Redesigning a minibinder for flagellar protein FliL

The target is flagellar protein FliL from Pirellulales.

Target sequence: MPDAEKLNAARWSSVVMALLTCALAGCYDTAALVKARQDSRDLATMEEVDLGSYRITLPHELGVATDRLIDFHVFGHVTRGDRQAIDDALRMRGAELRAKMLVEVRAMDPHTFEEAELGTLRKSIAEVINGTLGRQVVKHVGFFRFSFNTM

Starting binder: MRIAFIPGDNGSAAVKFRFGGERALIVRIRADNGPTLILYMRRPDEESLEIFSEDVERFLKKHPDKDPKLQRILRAVLFFLKFLLFLFSSS

Structure prediction before any mutation:
């Protein structure tokens, strides 16, 4: 990709102005985003459950002073009939779930966190929760936010 | 809205903004022999914007002046994140 310079000065100024315009004009349109999300979920009779936030410093190879930091806020889709079970588990077994999650995430290959859709991480999160509950309660996992830094 | 940049020749970076659907902000920095910064946010909120702002600041401090175009892009991203954070903190 030899040609980043063709995008530089004029496009840089345009990017800054577009970002400012979108922020001021409400290009992120938070209310419409929330409404559209809710409408999509109604067809599946699934509820979005907050599964918590995790901030994990991953060990790095000896001789490298940089830390690896992962931070995510995760949700799961559960059926309405299973909602109480997952709420109860999070309340009563939250520490167990959190400990298992930390162990599992720390054991993952770091390239997992660079996947475009984070498929391996999403599956592992669902497996930790469902394995602890002994049945398939969480159907899909998604993120409110995700951050991965090699620092 | 969607914005993407492809910086210079020693790595790749993408900055994407998408509103509607599942992704609102995607920043992916991946240099061939360098550090990685990946940020993903479904919707802006105050907590996520604070975390991302701190992450970008730390990344800029740890990796100075290796790629001036990347530095300018990340500073623009930081400005945008702080601007959004200001808007959310004011409401």
């Amino acid at each position: 990709m030899p040609d980043a310079e063709k995008l530089n000065a004029a496009r840089w100024s345009s990017v800054v102005m577009a970002l400012l315009t979108c922020a001021l004009a409400g290009c992120y349109d938070t209310a419409a985003l929330v409404k559209a999300r809710q409408d999509s979920r109604d067809l599946a009779t699934m509820e979005e459950v907050d599964l918590g936030s995790y901030r994990i410093t991953l060990p790095h190879e000896l001789g490298v002073a940089t830390d690896r930091l992962i931070d995510f806020h995760v949700f799961g889709h559960v059926t309405r009939g299973d909602r109480q079970a997952i709420d109860d588990a999070l309340r009563m077994r939250g520490a167990e779930l959190r400990a298992k999650m930390l162990v599992e995430v720390r054991a993952m290959d770091p390239h997992t966190f660079e996947e475009a859709e984070l498929g391996t991480l999403r599956k592992s999160i669902a497996e930790v929760i469902n394995g602890t509950l002994g049945r398939q309660v969480v159907k899909h996992v998604g993120f409110f936010r995700f951050s991965f830094n090699t620092m | 809205m969607r914005i993407a940049f492809i910086p210079g020749d020693n790595g790749s970076a993408a900055v994407k903004f998408r509103f509607g659907g599942e992704r609102a902000l995607i920043v992916r920095i991946r240099a061939d022999n360098g550090p990685t910064l990946i940020l993903y946010m479904r919707r802006p909120d105050e907590e996520s914007l604070e975390i991302f702002s701190e992450d970008v600041e730390r990344f800029l401090k740890k990796h100075p002046d290796k790629d001036p175009k990347l530095q300018r892009i990340l500073r623009a991203v930081l400005f945008f994140l702080k601007f959004l954070l200001f808007l959310f903190s004011s409401s």

All structures and binding effects here are computed rather than measured, and they may be mistaken.

The first trial makes three replacements in the binder: R42→E, F52→W and K69→Y. R42 forms a salt bridge with target E48 and rests against target F75 and F144, F52 touches target R145 and F146, and K69 has no lasting contact. Introducing the three sharply decreases predicted affinity. No reliable bound arrangement emerges, plausibly in part because glutamate at 42 would repel target E48.

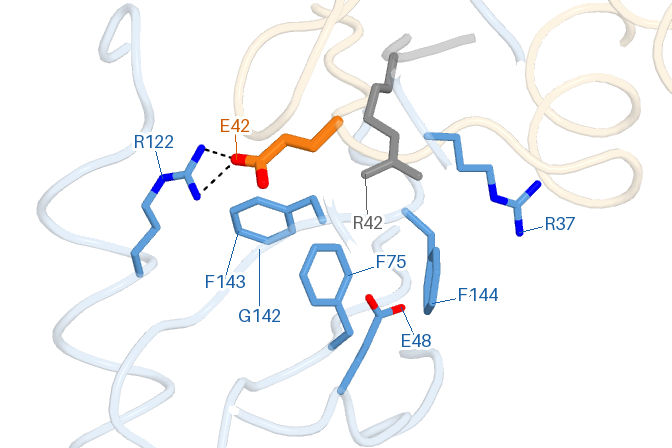
R42→E near target E48, F75 and F144, with the old side chain gray, the new one orange and target residues blue. The close-ups each come from a single predicted structure, whose polar contacts are dashed; the text goes by what most predictions agree on, which may be fewer bonds.

The second trial combines E22→K, in a loop off the interface, with I38→E and E47→F. Binder I38, on the fourth strand, nestles against target E114, F146 and F148, while binder E47 pairs with target R145. The predicted verdict is strongly unfavorable, with no convincing complex. A likely cost is putting a negative charge beside two aromatic rings and another glutamate.

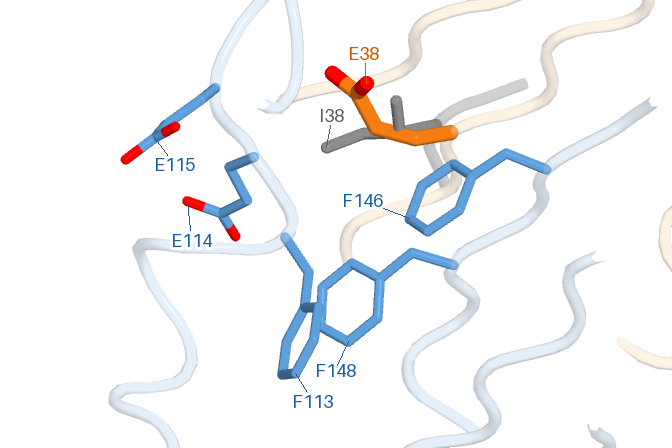
I38→E beside target E114, F146 and F148.

Next, E47→F comes with I51→L. Both sit in the binder's first helix and touch target R145, and I51 also meets target D71. Of the starting design and this variant, the better predicted binder is the start, by far. The variant cannot be placed with confidence. Losing the salt bridge to target R145 could explain this, though leucine's different shape may also matter.

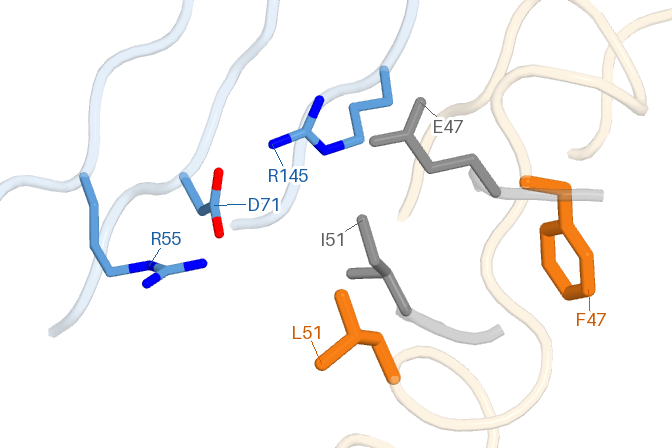
I51→L and E47→F with target R55, D71 and R145.

The fourth trial replaces two prolines, with P35→N and P68→E. Binder P35, on the fourth strand, only grazes target T150, and P68, in the second helix, makes no stable contact. Carrying both, the binder forms a stronger predicted interaction and becomes the incumbent, the design on which further trials build. It shifts so that N35 lies against target T150, while its T36 leaves target F148. Proline lacks a backbone NH and suits strands poorly, so its removal at 35 may help, but neither replacement is tested alone.

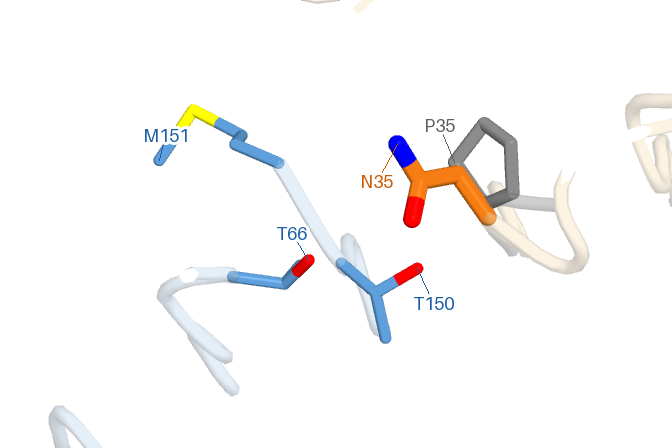
P35→N near target T150 and M151, with the old binder laid onto the new pose.

The fifth trial brings R23→T, I38→V, E47→K and S48→E. Binder R23 is off the interface, I38 still meets target F146 and F148, and E47 and S48 now just brush target R145. The predicted affinity trails the incumbent's by a wide margin, and no dependable complex forms. Valine may fill the aromatic patch less well, and lysine at 47 may repel target R145.

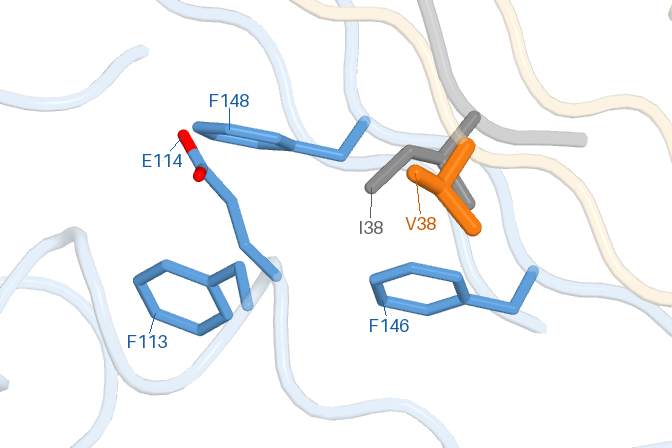
I38→V near target E114, F146 and F148, with the variant laid onto the earlier design's pose.

The sixth trial tests R23→N, R30→G, L39→I and F83→W. Binder R30 has a salt bridge to target E114 and L39 leans on target S147, while R23 and F83 have no regular partner. Introducing this set greatly lowers predicted affinity. With no trustworthy pose the cause is uncertain, but glycine both removes the salt bridge and tends to destabilize strands.

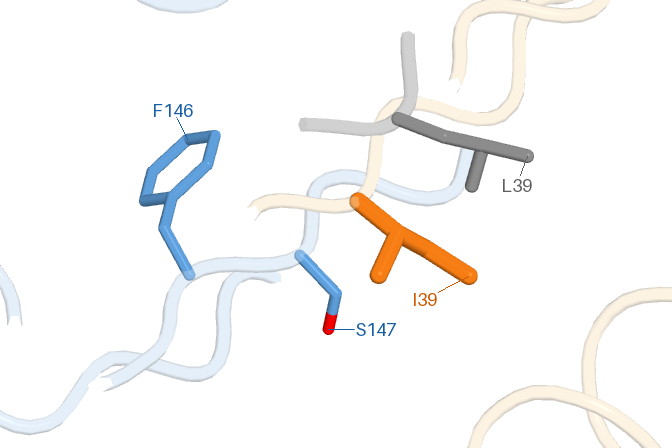
L39→I beside target F146 and S147.

The seventh trial pairs I26→R, on the binder's third strand, with E50→R, in its first helix. Neither old residue holds a contact with the target. The computed verdict is favorable, and both replacements are kept. The binder settles differently, with R26 hydrogen bonding to the backbone of target A116 and R50 still free. Arginine's long reach may supply the gain, although the pair also makes the binder more positive overall.

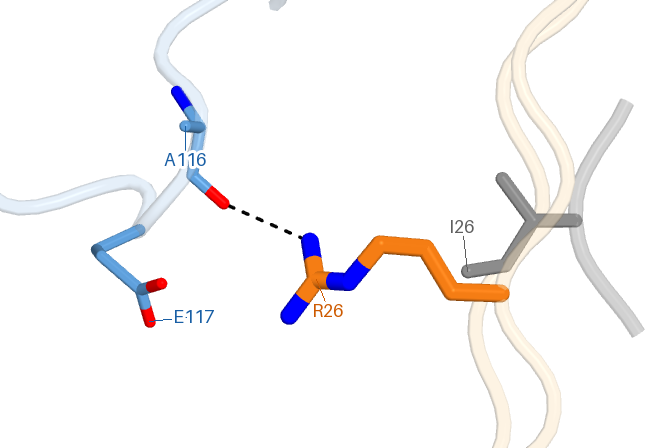
I26→R with target A116 and E117.

The eighth trial makes N35→S, F52→W and F80→H. Binder N35 sits against target T150 and M151, F52 lies over target R145, F146 and S147, and F80 has no consistent contact. Between incumbent and variant, the predictions overwhelmingly prefer the incumbent. In the shifted complex, S35 and W52 only skim the target, binder R26 loses its bond to target A116, and binder M41 leaves target R145. Serine may be too short for its spot, and tryptophan too bulky.

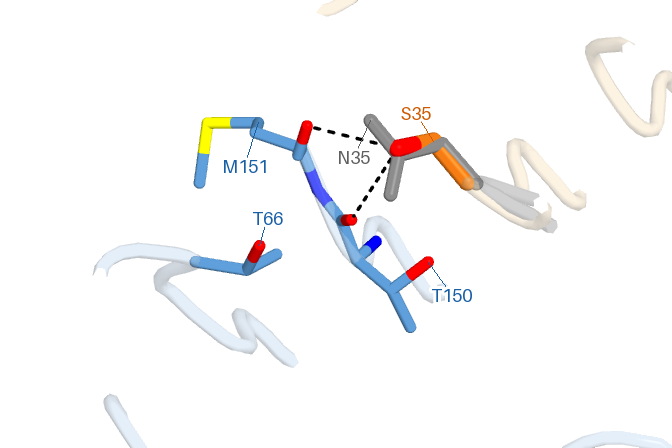
N35→S near target T66, T150 and M151.

The ninth trial takes N35→S with T36→H. Binder N35 touches target T150 and M151, and T36 bonds to target T150 through its backbone. With this pair, the modelled interaction is weaker than the incumbent's. H36 keeps the backbone bonds and adds a hydrogen bond to target E114, but the binder moves and S35 hardly reaches target T150. The lost packing may outweigh the new bond.

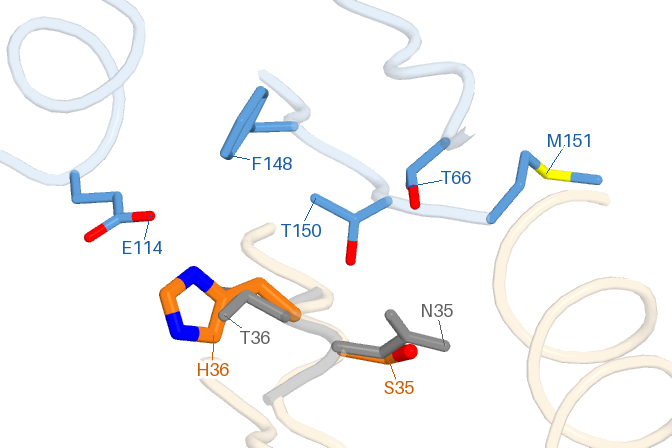
T36→H and N35→S with target E114, T150 and M151.

The tenth trial combines F52→H and D55→Q in the first helix with H63→N and D67→S in a loop off the interface. Binder F52 covers target R145 to S147, and D55 has a salt bridge to target R55 and a hydrogen bond to target S147. The predicted affinity exceeds the incumbent's, so all four carry forward.

As the binder repositions, H52 bonds to the backbone of target F146 and Q55 bonds to target N149. Binder N35 gains a bond to the backbone of target T150, and binder Y40 closes against target R145 and F146. Polar side chains may suit this target strand's hydrogen-bonding groups, though the credit cannot be divided.

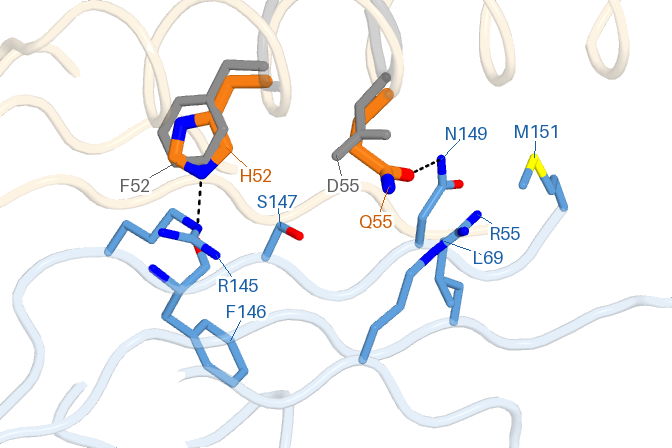
D55→Q and F52→H with target R55, F146, S147 and N149.

The eleventh trial tries R30→M and T36→Y. By now binder R30 has no persistent contact, and T36 still holds target T150 by its backbone. Introducing the two cuts predicted affinity steeply. Y36 bonds to target E114 and presses on target F148 and T150, but binder R28, N35 and Q55 lose hydrogen bonds to target E114, T150 and N149 respectively. Binder D9 also nears the like charge of target E117. The large ring may win its contacts by pushing the binder out of position.

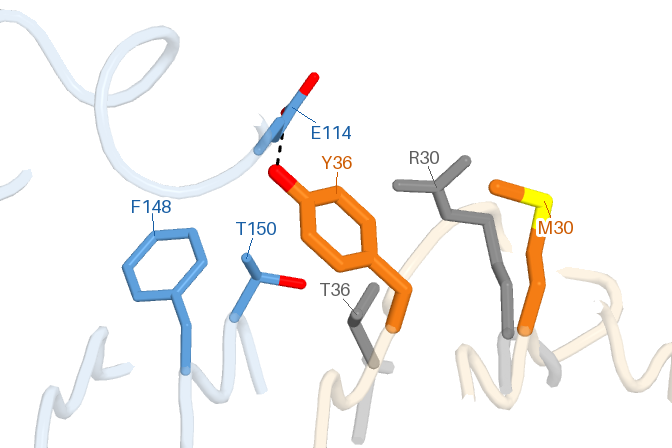
T36→Y and R30→M near target E114, F148 and T150, with the old binder laid onto the new pose.

The twelfth trial uses T36→K, at that same backbone link to target T150, and K82→R, off the interface in the second helix. The predicted verdict is about neutral, and the incumbent stays. K36 retains the backbone bonds and forms a salt bridge with target E114, while binder L39 settles on target S147. The contacts alone do not explain the lack of gain.

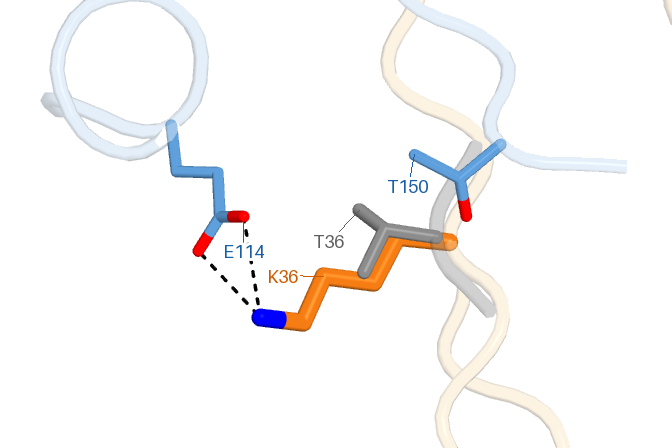
T36→K with target E114 and T150.

The thirteenth trial makes A24→L and L39→M. Binder A24, on the third strand, has no firm contact, and L39 lightly touches target F146 and S147. Of incumbent and variant, neither is clearly the better predicted binder, so nothing is kept. M39 touches just as lightly. Binder E47 gains packing with target R145, while binder Y40 and H52 lose contacts with target F146, changes that may cancel.

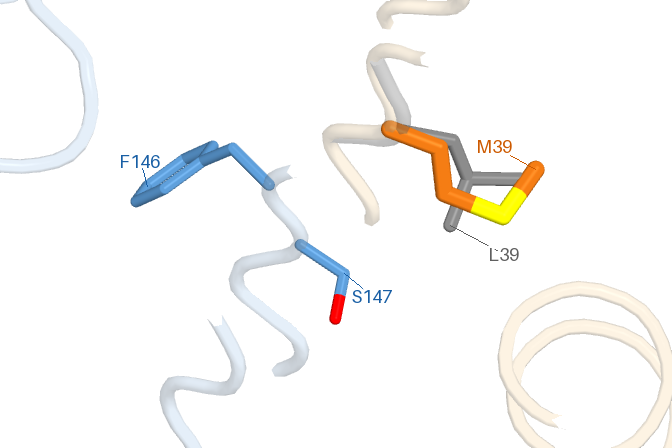
L39→M beside target F146 and S147.

The fourteenth trial joins T36→K with A4→I, on the first strand, and R23→G, in a loop. Of the old residues only T36 holds the target, at T150. Carrying these, the binder has a stronger predicted interaction than the incumbent and takes its place. K36 again pairs with target E114, binder L39 meets target S147, and binder E54 gains a salt bridge to target R55, though binder Y40 loses its packing against target F146. Since T36→K was neutral alongside K82→R, its companions probably matter, perhaps by adjusting the binder's fold.

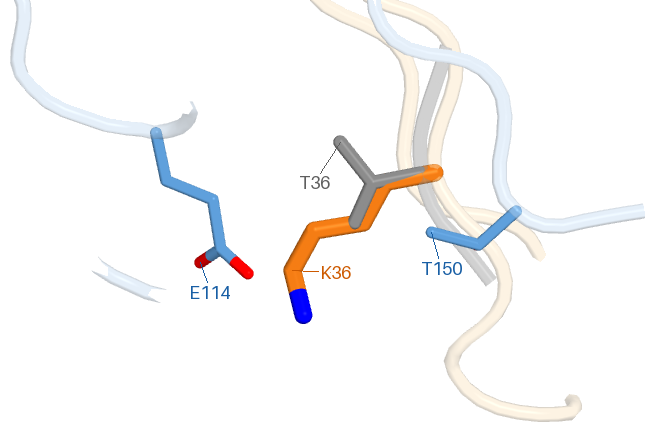
T36→K near target E114 and T150.

The fifteenth trial tests M41→N and S48→I. Binder M41, at the end of the fourth strand, grazes target F144 and R145, and S48 rests against target R145. The expected affinity falls far short of the incumbent's, with no credible bound structure. Isoleucine may crowd target R145, or asparagine may weaken the binder's own packing.

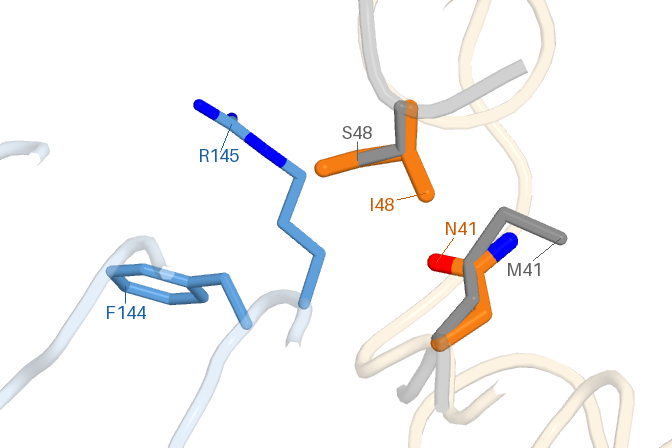
S48→I and M41→N near target F144 and R145, with the variant laid onto the earlier design's pose.

The best design is that of the fourteenth trial, predicted to bind far better than the start and with a confidently modelled interface. It carries A4→I, R23→G, I26→R, P35→N, T36→K, E50→R, F52→H, D55→Q, H63→N, D67→S and P68→E.

Final binder: MRIIFIPGDNGSAAVKFRFGGEGALRVRIRADNGNKLILYMRRPDEESLRIHSEQVERFLKKNPDKSEKLQRILRAVLFFLKFLLFLFSSS

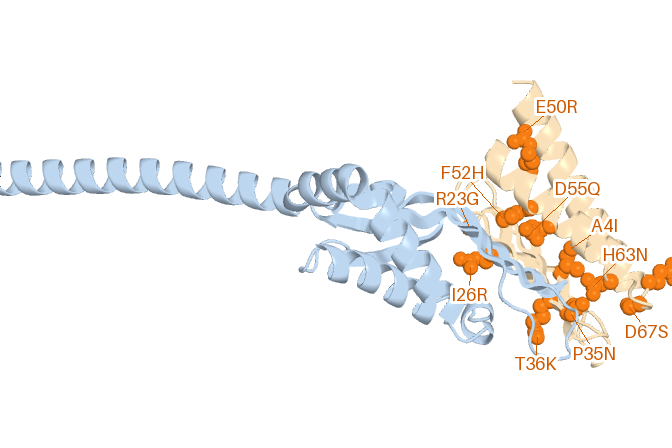
The final complex, with the target pale blue, the binder pale orange and side chains that differ from the start as orange spheres.

The predictions favor a binder that pairs with FliL backbone to backbone, with binder positions 36, 38, 40 and 42 facing target T150, F148, F146 and F144. Along that binder stretch they favor asparagine at 35, isoleucine at 38 against the target's aromatic rings, and arginine at 42 opposite target E48. Tyrosine at 40 adds packing, though it was never varied, and 36 accepts threonine or a lysine that reaches target E114. In the binder's first helix, the favored design offers glutamates at 47 and 54 to target R145 and R55, a small serine at 48, histidine at 52, and glutamine at 55 for target N149.

Because replacements always came in groups, the cautions are tentative. On the binder, the predictions argue against reversing the charge at 42, giving up the acid at 47, charging or shrinking 38, and placing serine at 35, rings at 36, isoleucine at 48 or tryptophan at 52.